Interviewer: The target is the 50S ribosomal protein L7ae-like protein from Clostridia: MLDELKNGRKTVGIKQSLKAVEAGTARLLFIAKDADEKVVGNLKVLAQNSSIEIVYVDTMKQLGKACGIEVGASAACLLK

The starting antibody Fv, numbered sequentially along each chain, is: VH: EVTLKESGPALVKPTQTLTLTCTFSGFSISTGGLIAGWIRQPPGKALEWLANIEYNDEKYYNPSLKNRLTISKDTSKNQVVLTMTNMDPVDTATYYCARTLELGLDVWGQGTMVTVSS VL: DIQMTQSPSSLSASVGDRVTITCLASEDVDNIFAWYQQKPGKAPKLLIYAAGQLESGVPSRFSGSGSGTDYTLTISSLQPEDFATYYCQQERSSPETFGGGTKVEIK

Predicted starting complex, target first:
């Protein structure tokens, strides 16, 4: 699942992932376990309400790296 | 270290088209998660958000500017470009580019002053 | 569009004072909310993101609080370098609107 973020259609970051969940274009949501709950909390609720599976990644650094960015990421989506 | 620098004309005549360029150093604008934006500030007035472009080329514009804005990326030059048509003296402002990867505009350019005058 | 009503528009304070600035959003912005400091002739500088998270390098006397539509920036003990204009911004939806600003002046 995490390796799909390398080459798959995706969003990276809270703002882009929130839009994908709201638009119904998100297939799978990744959230870093060390992300601040104030940052990711609403996104988690919206994903659950939309029946989108949430996959937790140990760290923001790992998620960022999986997405191909040099900084950490709190969230990312794979798109339908 | 990531830095942004705005460039473009300091003086534009009414009705002309303004083109501003934001050059990124120390960071690729093709990086996943990037949101780059333009913000302006008329002298002595508040900040006004103009446009965003995302790493995947999604674009968002301030609707109050009635389709006068175009934002784009030039990945070969690592630049974000703003074009604003039909300039008017009320568009006189300092124009900033800025970016975010998560939340908050954490890197800003120093701004470029654009005066619109006959 | 989400309107951002920032208050006060200006205030006078002394070094050491506790300063509170508020922003009211016309709609719930889900803590997707930031505060900026701007000094004359300079670009804005990010202070607070996600309503309450302190940006790296920002002194701990700055704090953000609030949720939903009501957000507050607090400076616990004003320092000489804190005299500036402060702006709030919602990033929840486009247009990503700023508040009108609060100018903090020396008393």
């Amino acid at each position: 699942m995490l390796d799909e973020l390398k080459n798959g259609r995706k969003t990276v970051g809270i703002k882009q992932s929130l839009k994908a969940v709201e638009a119904g274009t998100a297939r799978l949501l990744f959230i870093a376990k060390d992300a601040d709950e104030k940052v990711v909390g609403n996104l988690k609720v919206l994903a659950q309400n939309s029946s989108i599976e949430i996959v937790y990644v140990d760290t923001m650094k790992q998620l960022g790296k999986a997405c191909g960015i040099e900084v950490g990421a709190s969230a990312a989506c794979l798109l339908k | 270290e990531v830095t942004l620098k705005e460039s473009g004309p300091a003086l534009v005549k009414p009705t002309q088209t303004l083109t501003l360029t934001c050059t990124f150093s120390g960071f690729s604008i093709s990086t996943g998660g990037l949101i780059a934006g333009w913000i302006r500030q008329p002298p002595g007035k508040a900040l006004e958000w103009l446009a965003n472009i995302e790493y995947n080329d999604e674009k968002y514009y301030n609707p109050s500017l009635k389709n006068r804005l175009t934002i784009s990326k030039d990945t070969s030059k690592n630049q974000v470009v703003l074009t604003m048509t039909n300039m008017d003296p009320v568009d006189t402002a300092t124009y900033y580019c800025a970016r975010t990867l998560e939340l908050g505009l954490d890197v800003w350019g120093q701004g470029t002053m654009v005066t619109v005058s006959s | 569009d989400i309107q951002m009503t920032q208050s006060p528009s200006s205030l006078s304070a002394s070094v050491g004072d506790r300063v509170t600035i508020t922003c009211l959003a016309s709609e719930d912005v889900d803590n997707i909310f930031a505060w900026y400091q701007q000094k004359p002739g300079k670009a804005p500088k990010l202070l607070i993101y996600a309503a309450g998270q302190l940006e790296s390098g920002v002194p701990s006397r700055f704090s953000g609080s609030g949720s939903g539509t009501d957000y507050t920036l607090t400076i616990s003990s004003l320092q000489p370098e804190d005299f500036a204009t402060y702006y709030c911004q919602q990033e929840r939806s486009s247009p990503e609107t700023f508040g009108g600003g609060t100018k903090v002046e020396i008393k």

What is the site like?

Designer: Target Lys15 pairs with light Glu91 and Glu96, while the heavy loops reach target Val12, Gln16, Lys19 and the loop from Ile69 to Ser74. The light chain also meets target Leu18, Glu22, Asp36 and Asn42. All structures and outcomes here are predictions, with no measurements behind them.

Interviewer: What does heavy glycine 32 to leucine do to affinity?

Designer: It lowers predicted affinity. This CDR-H1 glycine only grazes target Val12 and Ile69. The variant has no reliable pose, so the cause is unclear.

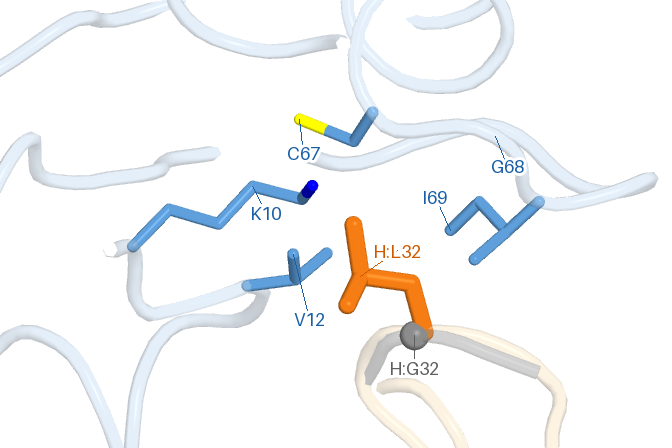
Heavy glycine 32 (gray) to leucine (orange), overlaid on the earlier pose, with target Val12 and Ile69 (blue). Only one of the repeated predictions is pictured each time, with dashes for its possible hydrogen bonds; the discussion ignores those that don't recur across predictions.

Interviewer: Is heavy leucine 34 to asparagine, with light glutamate 96 to tyrosine, better or worse than the reference, our best so far?

Designer: Far worse, as predicted. Tyrosine cannot keep the CDR-L3 salt bridge to target Lys15, but the pose is uncertain and either mutation could be responsible.

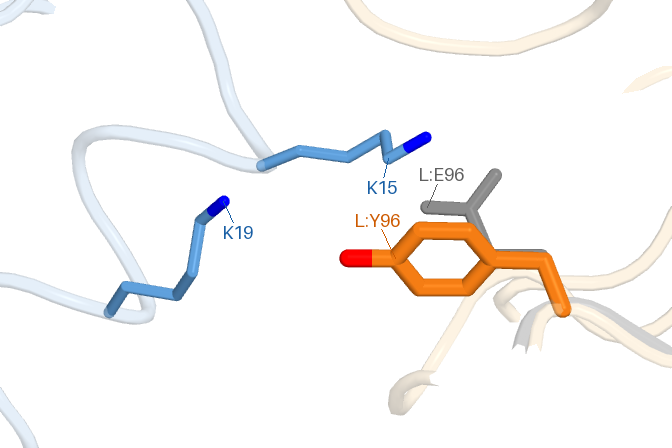
Light glutamate 96 to tyrosine, overlaid on the earlier pose, with target Lys15 and Lys19.

Interviewer: How does light glutamine 53 to valine affect binding strength?

Designer: Predicted strength rises greatly, making this the reference. In CDR-L2, glutamine hydrogen-bonds to target Asp36; valine instead rests against both Asp36 and Lys38. Light Tyr49 and Ala50 gain contact with target Val39 and Lys38, respectively, suggesting that a compact nonpolar side chain lets the loop settle closer.

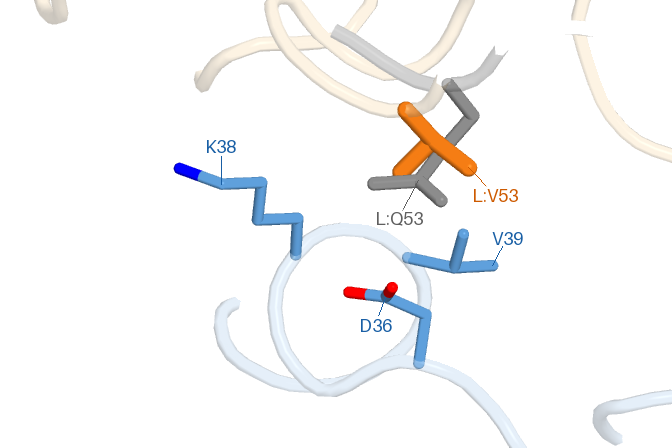
Light glutamine 53 to valine, with target Asp36, Lys38 and Val39.

Interviewer: Does heavy glycine 33 to leucine, with light valine 53 to tryptophan, improve or worsen binding?

Designer: It worsens predicted binding sharply. Heavy 33 trades a backbone hydrogen bond to target Gln16 for contact with Val12 and Ile69. Tryptophan loses target Asp36, and light Ala50 loses its packing. Its bulk may displace CDR-L2, though neither mutation is isolated.

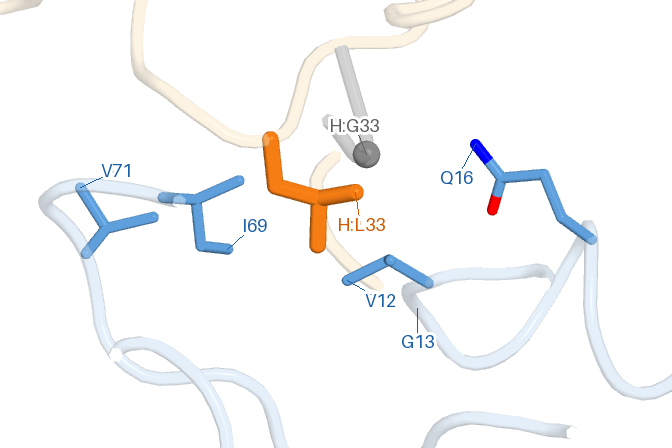
Heavy glycine 33 to leucine, with target Val12, Gln16 and Ile69.

Interviewer: Would light alanine 50 to aspartate bind less well than the reference?

Designer: Yes, far less well in the prediction. Alanine lies against target Lys38 and Val39. No dependable pose emerges, but burying a charge there is plausibly costly, even beside a lysine.

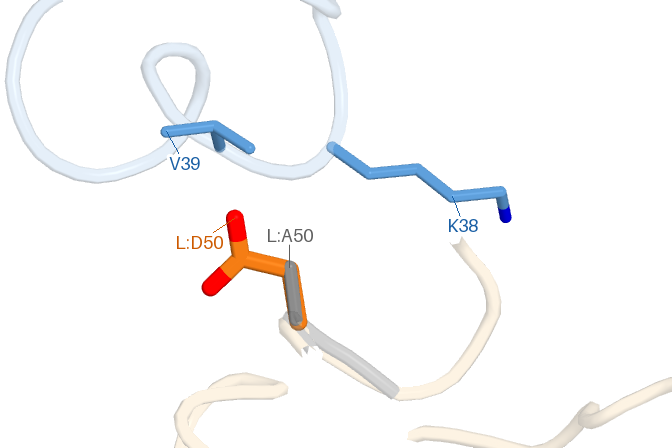
Light alanine 50 to aspartate, overlaid on the earlier pose, with target Lys38 and Val39.

Interviewer: What does light glutamate 96 to aspartate do to affinity?

Designer: Predicted affinity is about unchanged. The shorter acid still forms the salt bridge with target Lys15.

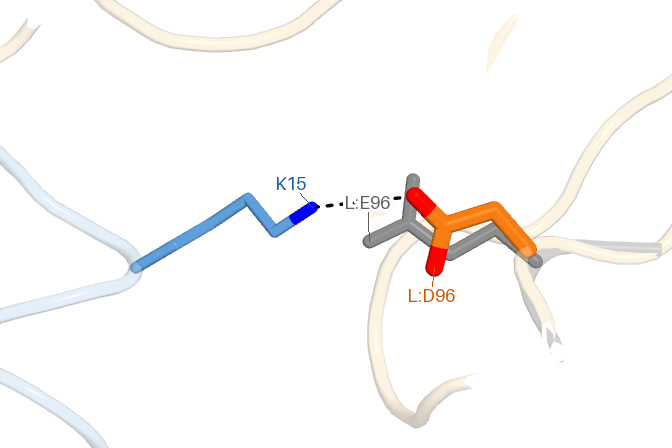
Light glutamate 96 to aspartate, with target Lys15.

Interviewer: Is heavy glycine 33 to phenylalanine, with heavy leucine 103 to isoleucine, better, worse or the same?

Designer: About the same, as modelled. In CDR-H3, isoleucine keeps target Ile14 but loses Lys15. Phenylalanine finds no lasting contact and gives up the bond to target Gln16, while heavy Thr31 shifts from target Ile69 to Glu70. Gains and losses may cancel.

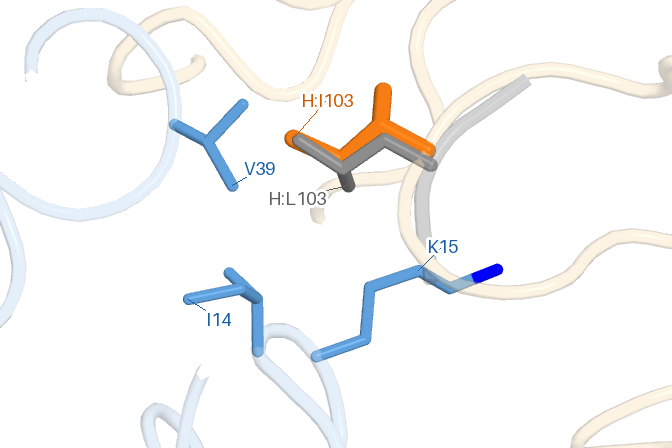
Heavy leucine 103 to isoleucine, with target Ile14, Lys15 and Val39.

Interviewer: What is the impact of heavy glycine 33 to methionine with light isoleucine 32 to leucine?

Designer: Predicted binding strengthens, and both enter the reference. Neither new side chain makes much contact. The bond from heavy 33 to target Gln16 goes, but heavy Thr31 gains a backbone hydrogen bond with target Glu70, and heavy Leu34 meets target Val12. The benefit may come from rearranging CDR-H1.

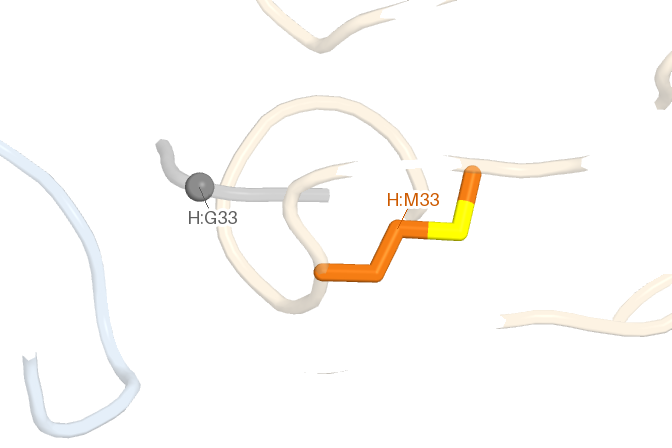
Heavy glycine 33 to methionine, with the old binder overlaid on the new pose and no target residue near enough to draw.

Interviewer: Does heavy tyrosine 60 to glutamate, with light glutamate 96 to glutamine, help or hurt?

Designer: Neither; the prediction looks neutral. In CDR-H2, a hydrogen bond to target Lys19 becomes a salt bridge, while light 96 loses its bridge to target Lys15. One may offset the other.

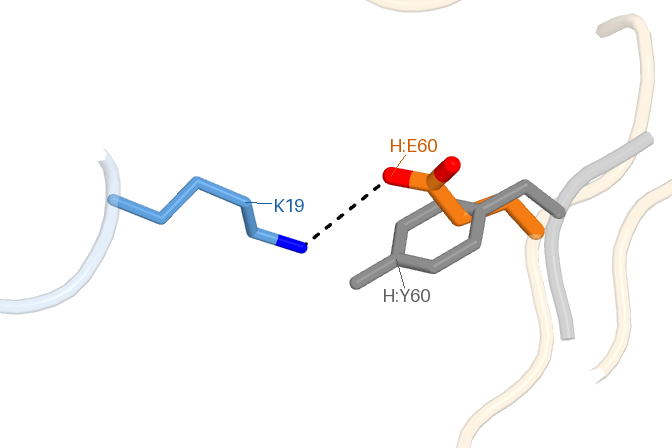
Heavy tyrosine 60 to glutamate, with target Lys19.

Interviewer: Would heavy glutamate 102 to aspartate, with light glutamate 91 to tyrosine, bind less well?

Designer: Yes, predicted binding is far weaker. The shorter CDR-H3 acid keeps its hydrogen bond to the target Ile14 backbone but no longer reaches Ala73 or Ser74. Tyrosine replaces a salt bridge to target Lys15 with a backbone hydrogen bond. Either loss could matter.

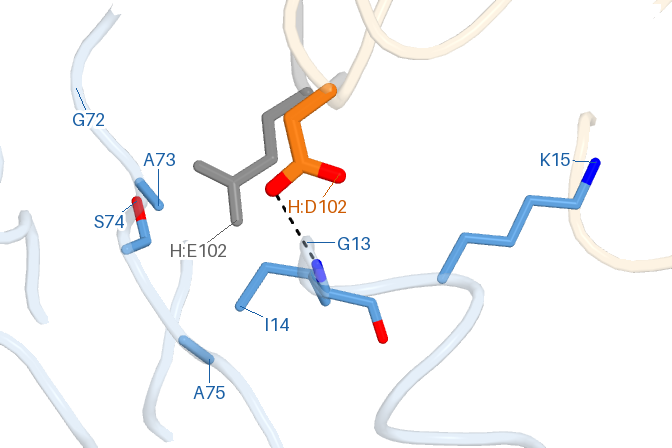
Heavy glutamate 102 to aspartate, with target Ile14, Ala73 and Ser74.

Interviewer: What does reverting light leucine 32 to isoleucine do to affinity?

Designer: Computed affinity stays about level, and the reference keeps leucine. Both residues merely brush target Leu18 from CDR-L1. This points to heavy Met33 as the source of their earlier joint gain.

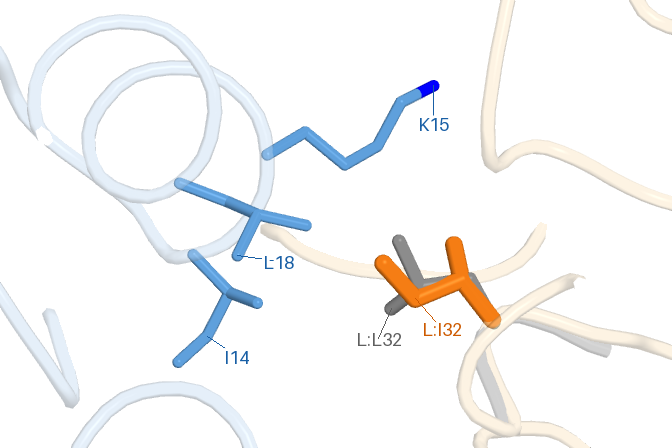
Light leucine 32 to isoleucine, with target Ile14, Lys15 and Leu18.

Interviewer: Is heavy tyrosine 60 to histidine better, worse or the same?

Designer: Much the same in the prediction. The hydrogen bond to target Lys19 disappears, while heavy Glu58 gains one to target Gln16, perhaps compensating.

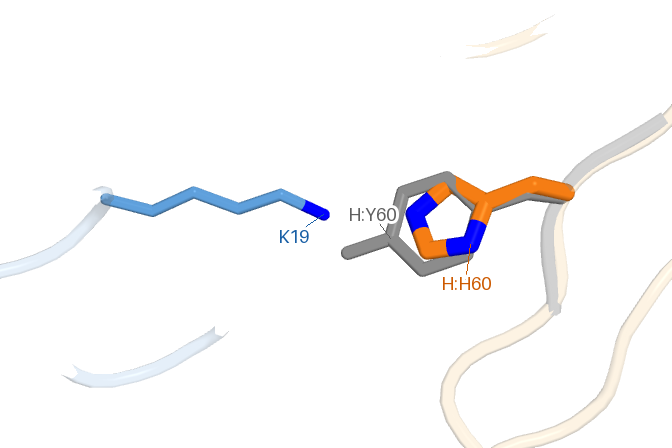
Heavy tyrosine 60 to histidine, with target Lys19.

Interviewer: How does heavy tyrosine 55 to histidine, with light glutamate 91 to aspartate, affect binding strength?

Designer: Predicted strength decreases. In CDR-H2, histidine still touches target Val12 but loses the hydrogen bond to its backbone and the packing against Gln16. Aspartate retains the bridge to target Lys15. The lost contacts suggest histidine, but this trial cannot separate the two.

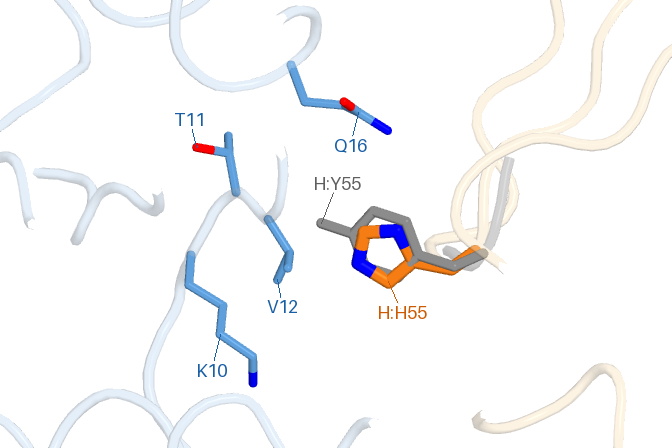
Heavy tyrosine 55 to histidine, with target Val12 and Gln16.

Interviewer: Does light arginine 92 to methionine improve or worsen binding?

Designer: It worsens modelled binding. Methionine preserves this CDR-L3 contact with target Leu18 but cannot form the salt bridge to Glu22, so the positive charge seems to matter.

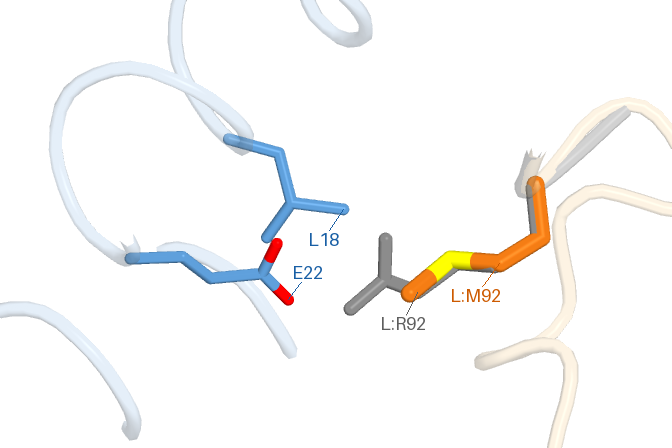
Light arginine 92 to methionine, with target Leu18 and Glu22.

Interviewer: Would heavy glycine 32 to leucine, with heavy tyrosine 55 to phenylalanine, bind less well?

Designer: No, it is expected to bind about as well. Phenylalanine lacks the hydroxyl for bonding to the target Val12 backbone, and heavy Thr31 loses target Glu70. However, leucine now nestles against target Val12 and Ile69, and heavy Met33 adds packing. Since this leucine hurts alone in the starting design, its effect probably depends on its neighbors.

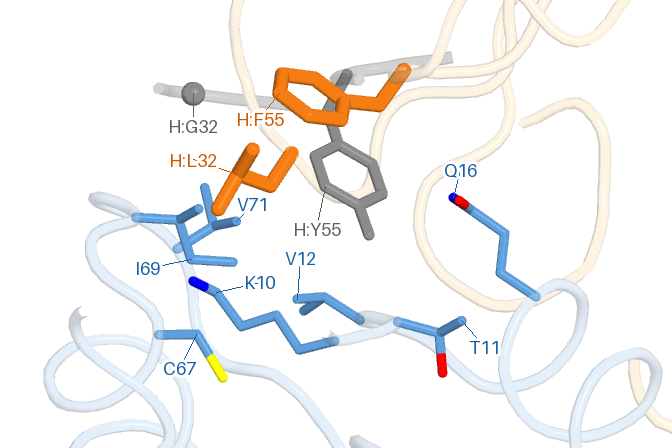
Heavy tyrosine 55 to phenylalanine and heavy glycine 32 to leucine, with target Val12, Gln16 and Ile69.

Interviewer: What does heavy tyrosine 55 to tryptophan, with heavy leucine 101 to methionine, do to affinity?

Designer: Predicted affinity hardly moves. Tryptophan covers target Lys10, Val12 and Gln16, hydrogen-bonding to Gln16 instead of Val12. Methionine, like leucine, lies against target Val71.

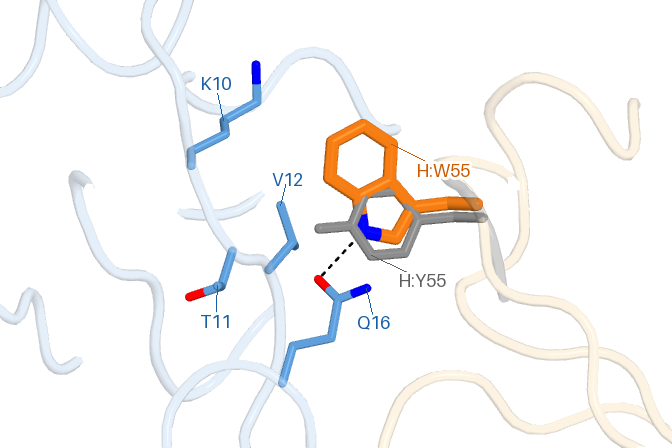
Heavy tyrosine 55 to tryptophan, with target Lys10, Val12 and Gln16.

Interviewer: How does heavy asparagine 52 to arginine, with heavy tyrosine 55 to methionine, compare with the reference?

Designer: About the same, as computed. Arginine puts a positive charge near target Lys15, and heavy Glu54 loses its bridge to target Lys19. Heavy 55 leaves target Val12 and Gln16 for Ile69. New packing by heavy Met33 against target Val12, Ile69 and Val71 may compensate.

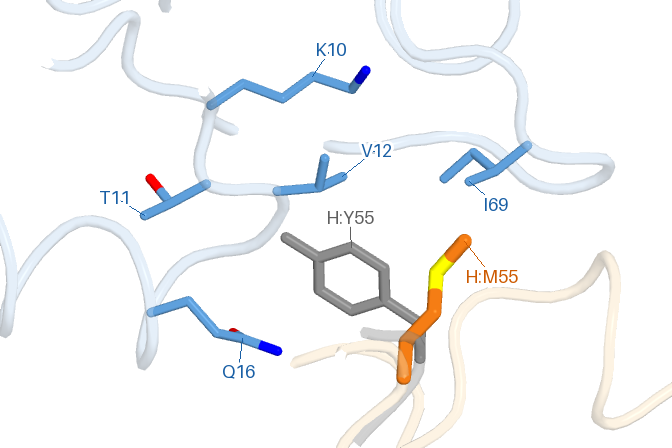
Heavy tyrosine 55 to methionine, with target Val12, Gln16 and Ile69.

Interviewer: What is the impact of heavy tyrosine 60 to leucine with light aspartate 30 to leucine?

Designer: Predicted binding strength increases, and both are kept. In CDR-L1, leucine removes a negative charge near target Glu22 and packs against Leu18 and Asn42, retaining the backbone hydrogen bond to Asn42. Heavy Leu60 loses the bond to target Lys19 as heavy Glu58 gains target Gln16. That resembles the neutral histidine trial there, so light Leu30 is the likelier contributor, though it is never tested alone.

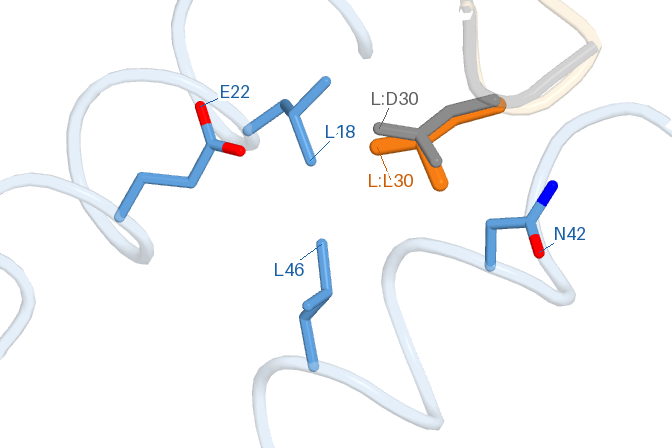
Light aspartate 30 to leucine, with target Leu18, Glu22 and Asn42.

Interviewer: Which design is best overall?

Designer: The one carrying heavy Met33 and Leu60 with light Leu30, Leu32 and Val53. It has a confidently modelled interface and is predicted to bind far better than the start: VH: EVTLKESGPALVKPTQTLTLTCTFSGFSISTGMLIAGWIRQPPGKALEWLANIEYNDEKLYNPSLKNRLTISKDTSKNQVVLTMTNMDPVDTATYYCARTLELGLDVWGQGTMVTVSS VL: DIQMTQSPSSLSASVGDRVTITCLASEDVLNLFAWYQQKPGKAPKLLIYAAGVLESGVPSRFSGSGSGTDYTLTISSLQPEDFATYYCQQERSSPETFGGGTKVEIK

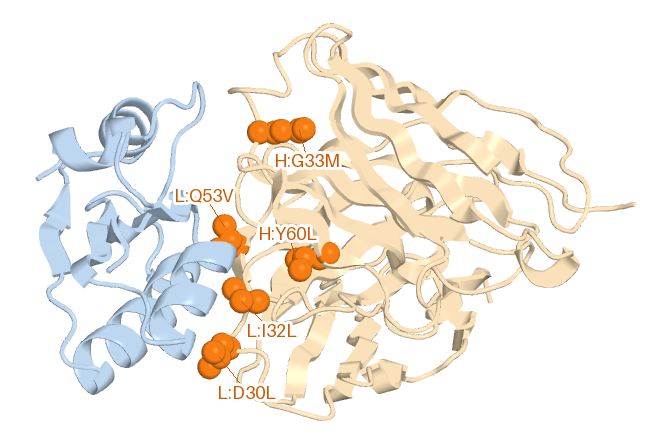
The final complex, with the target pale blue, the binder pale orange and side chains that differ from the start as orange spheres.

Interviewer: What does this target want from a binder?

Designer: The predictions favor matched charges: acids at light 91 and 96 around target Lys15, and light Arg92 opposite target Glu22. They favor small nonpolar residues at light 50 and 53 against target Asp36, Lys38 and Val39, and probably leucine at light 30 beside target Leu18.

On the heavy chain, they favor Met33, apparently for loop shape, and keeping Glu102, long enough to span target Ile14 and Ser74. Heavy 60 is permissive, and heavy 55 accepts several large hydrophobic residues in paired mutations.

They argue against an acid at light 50 or losing the charge at light 92. Less certainly, because the evidence comes from pairs, they discourage bulky aromatics at light 53, 91 and 96, histidine at heavy 55 and a shorter acid at heavy 102.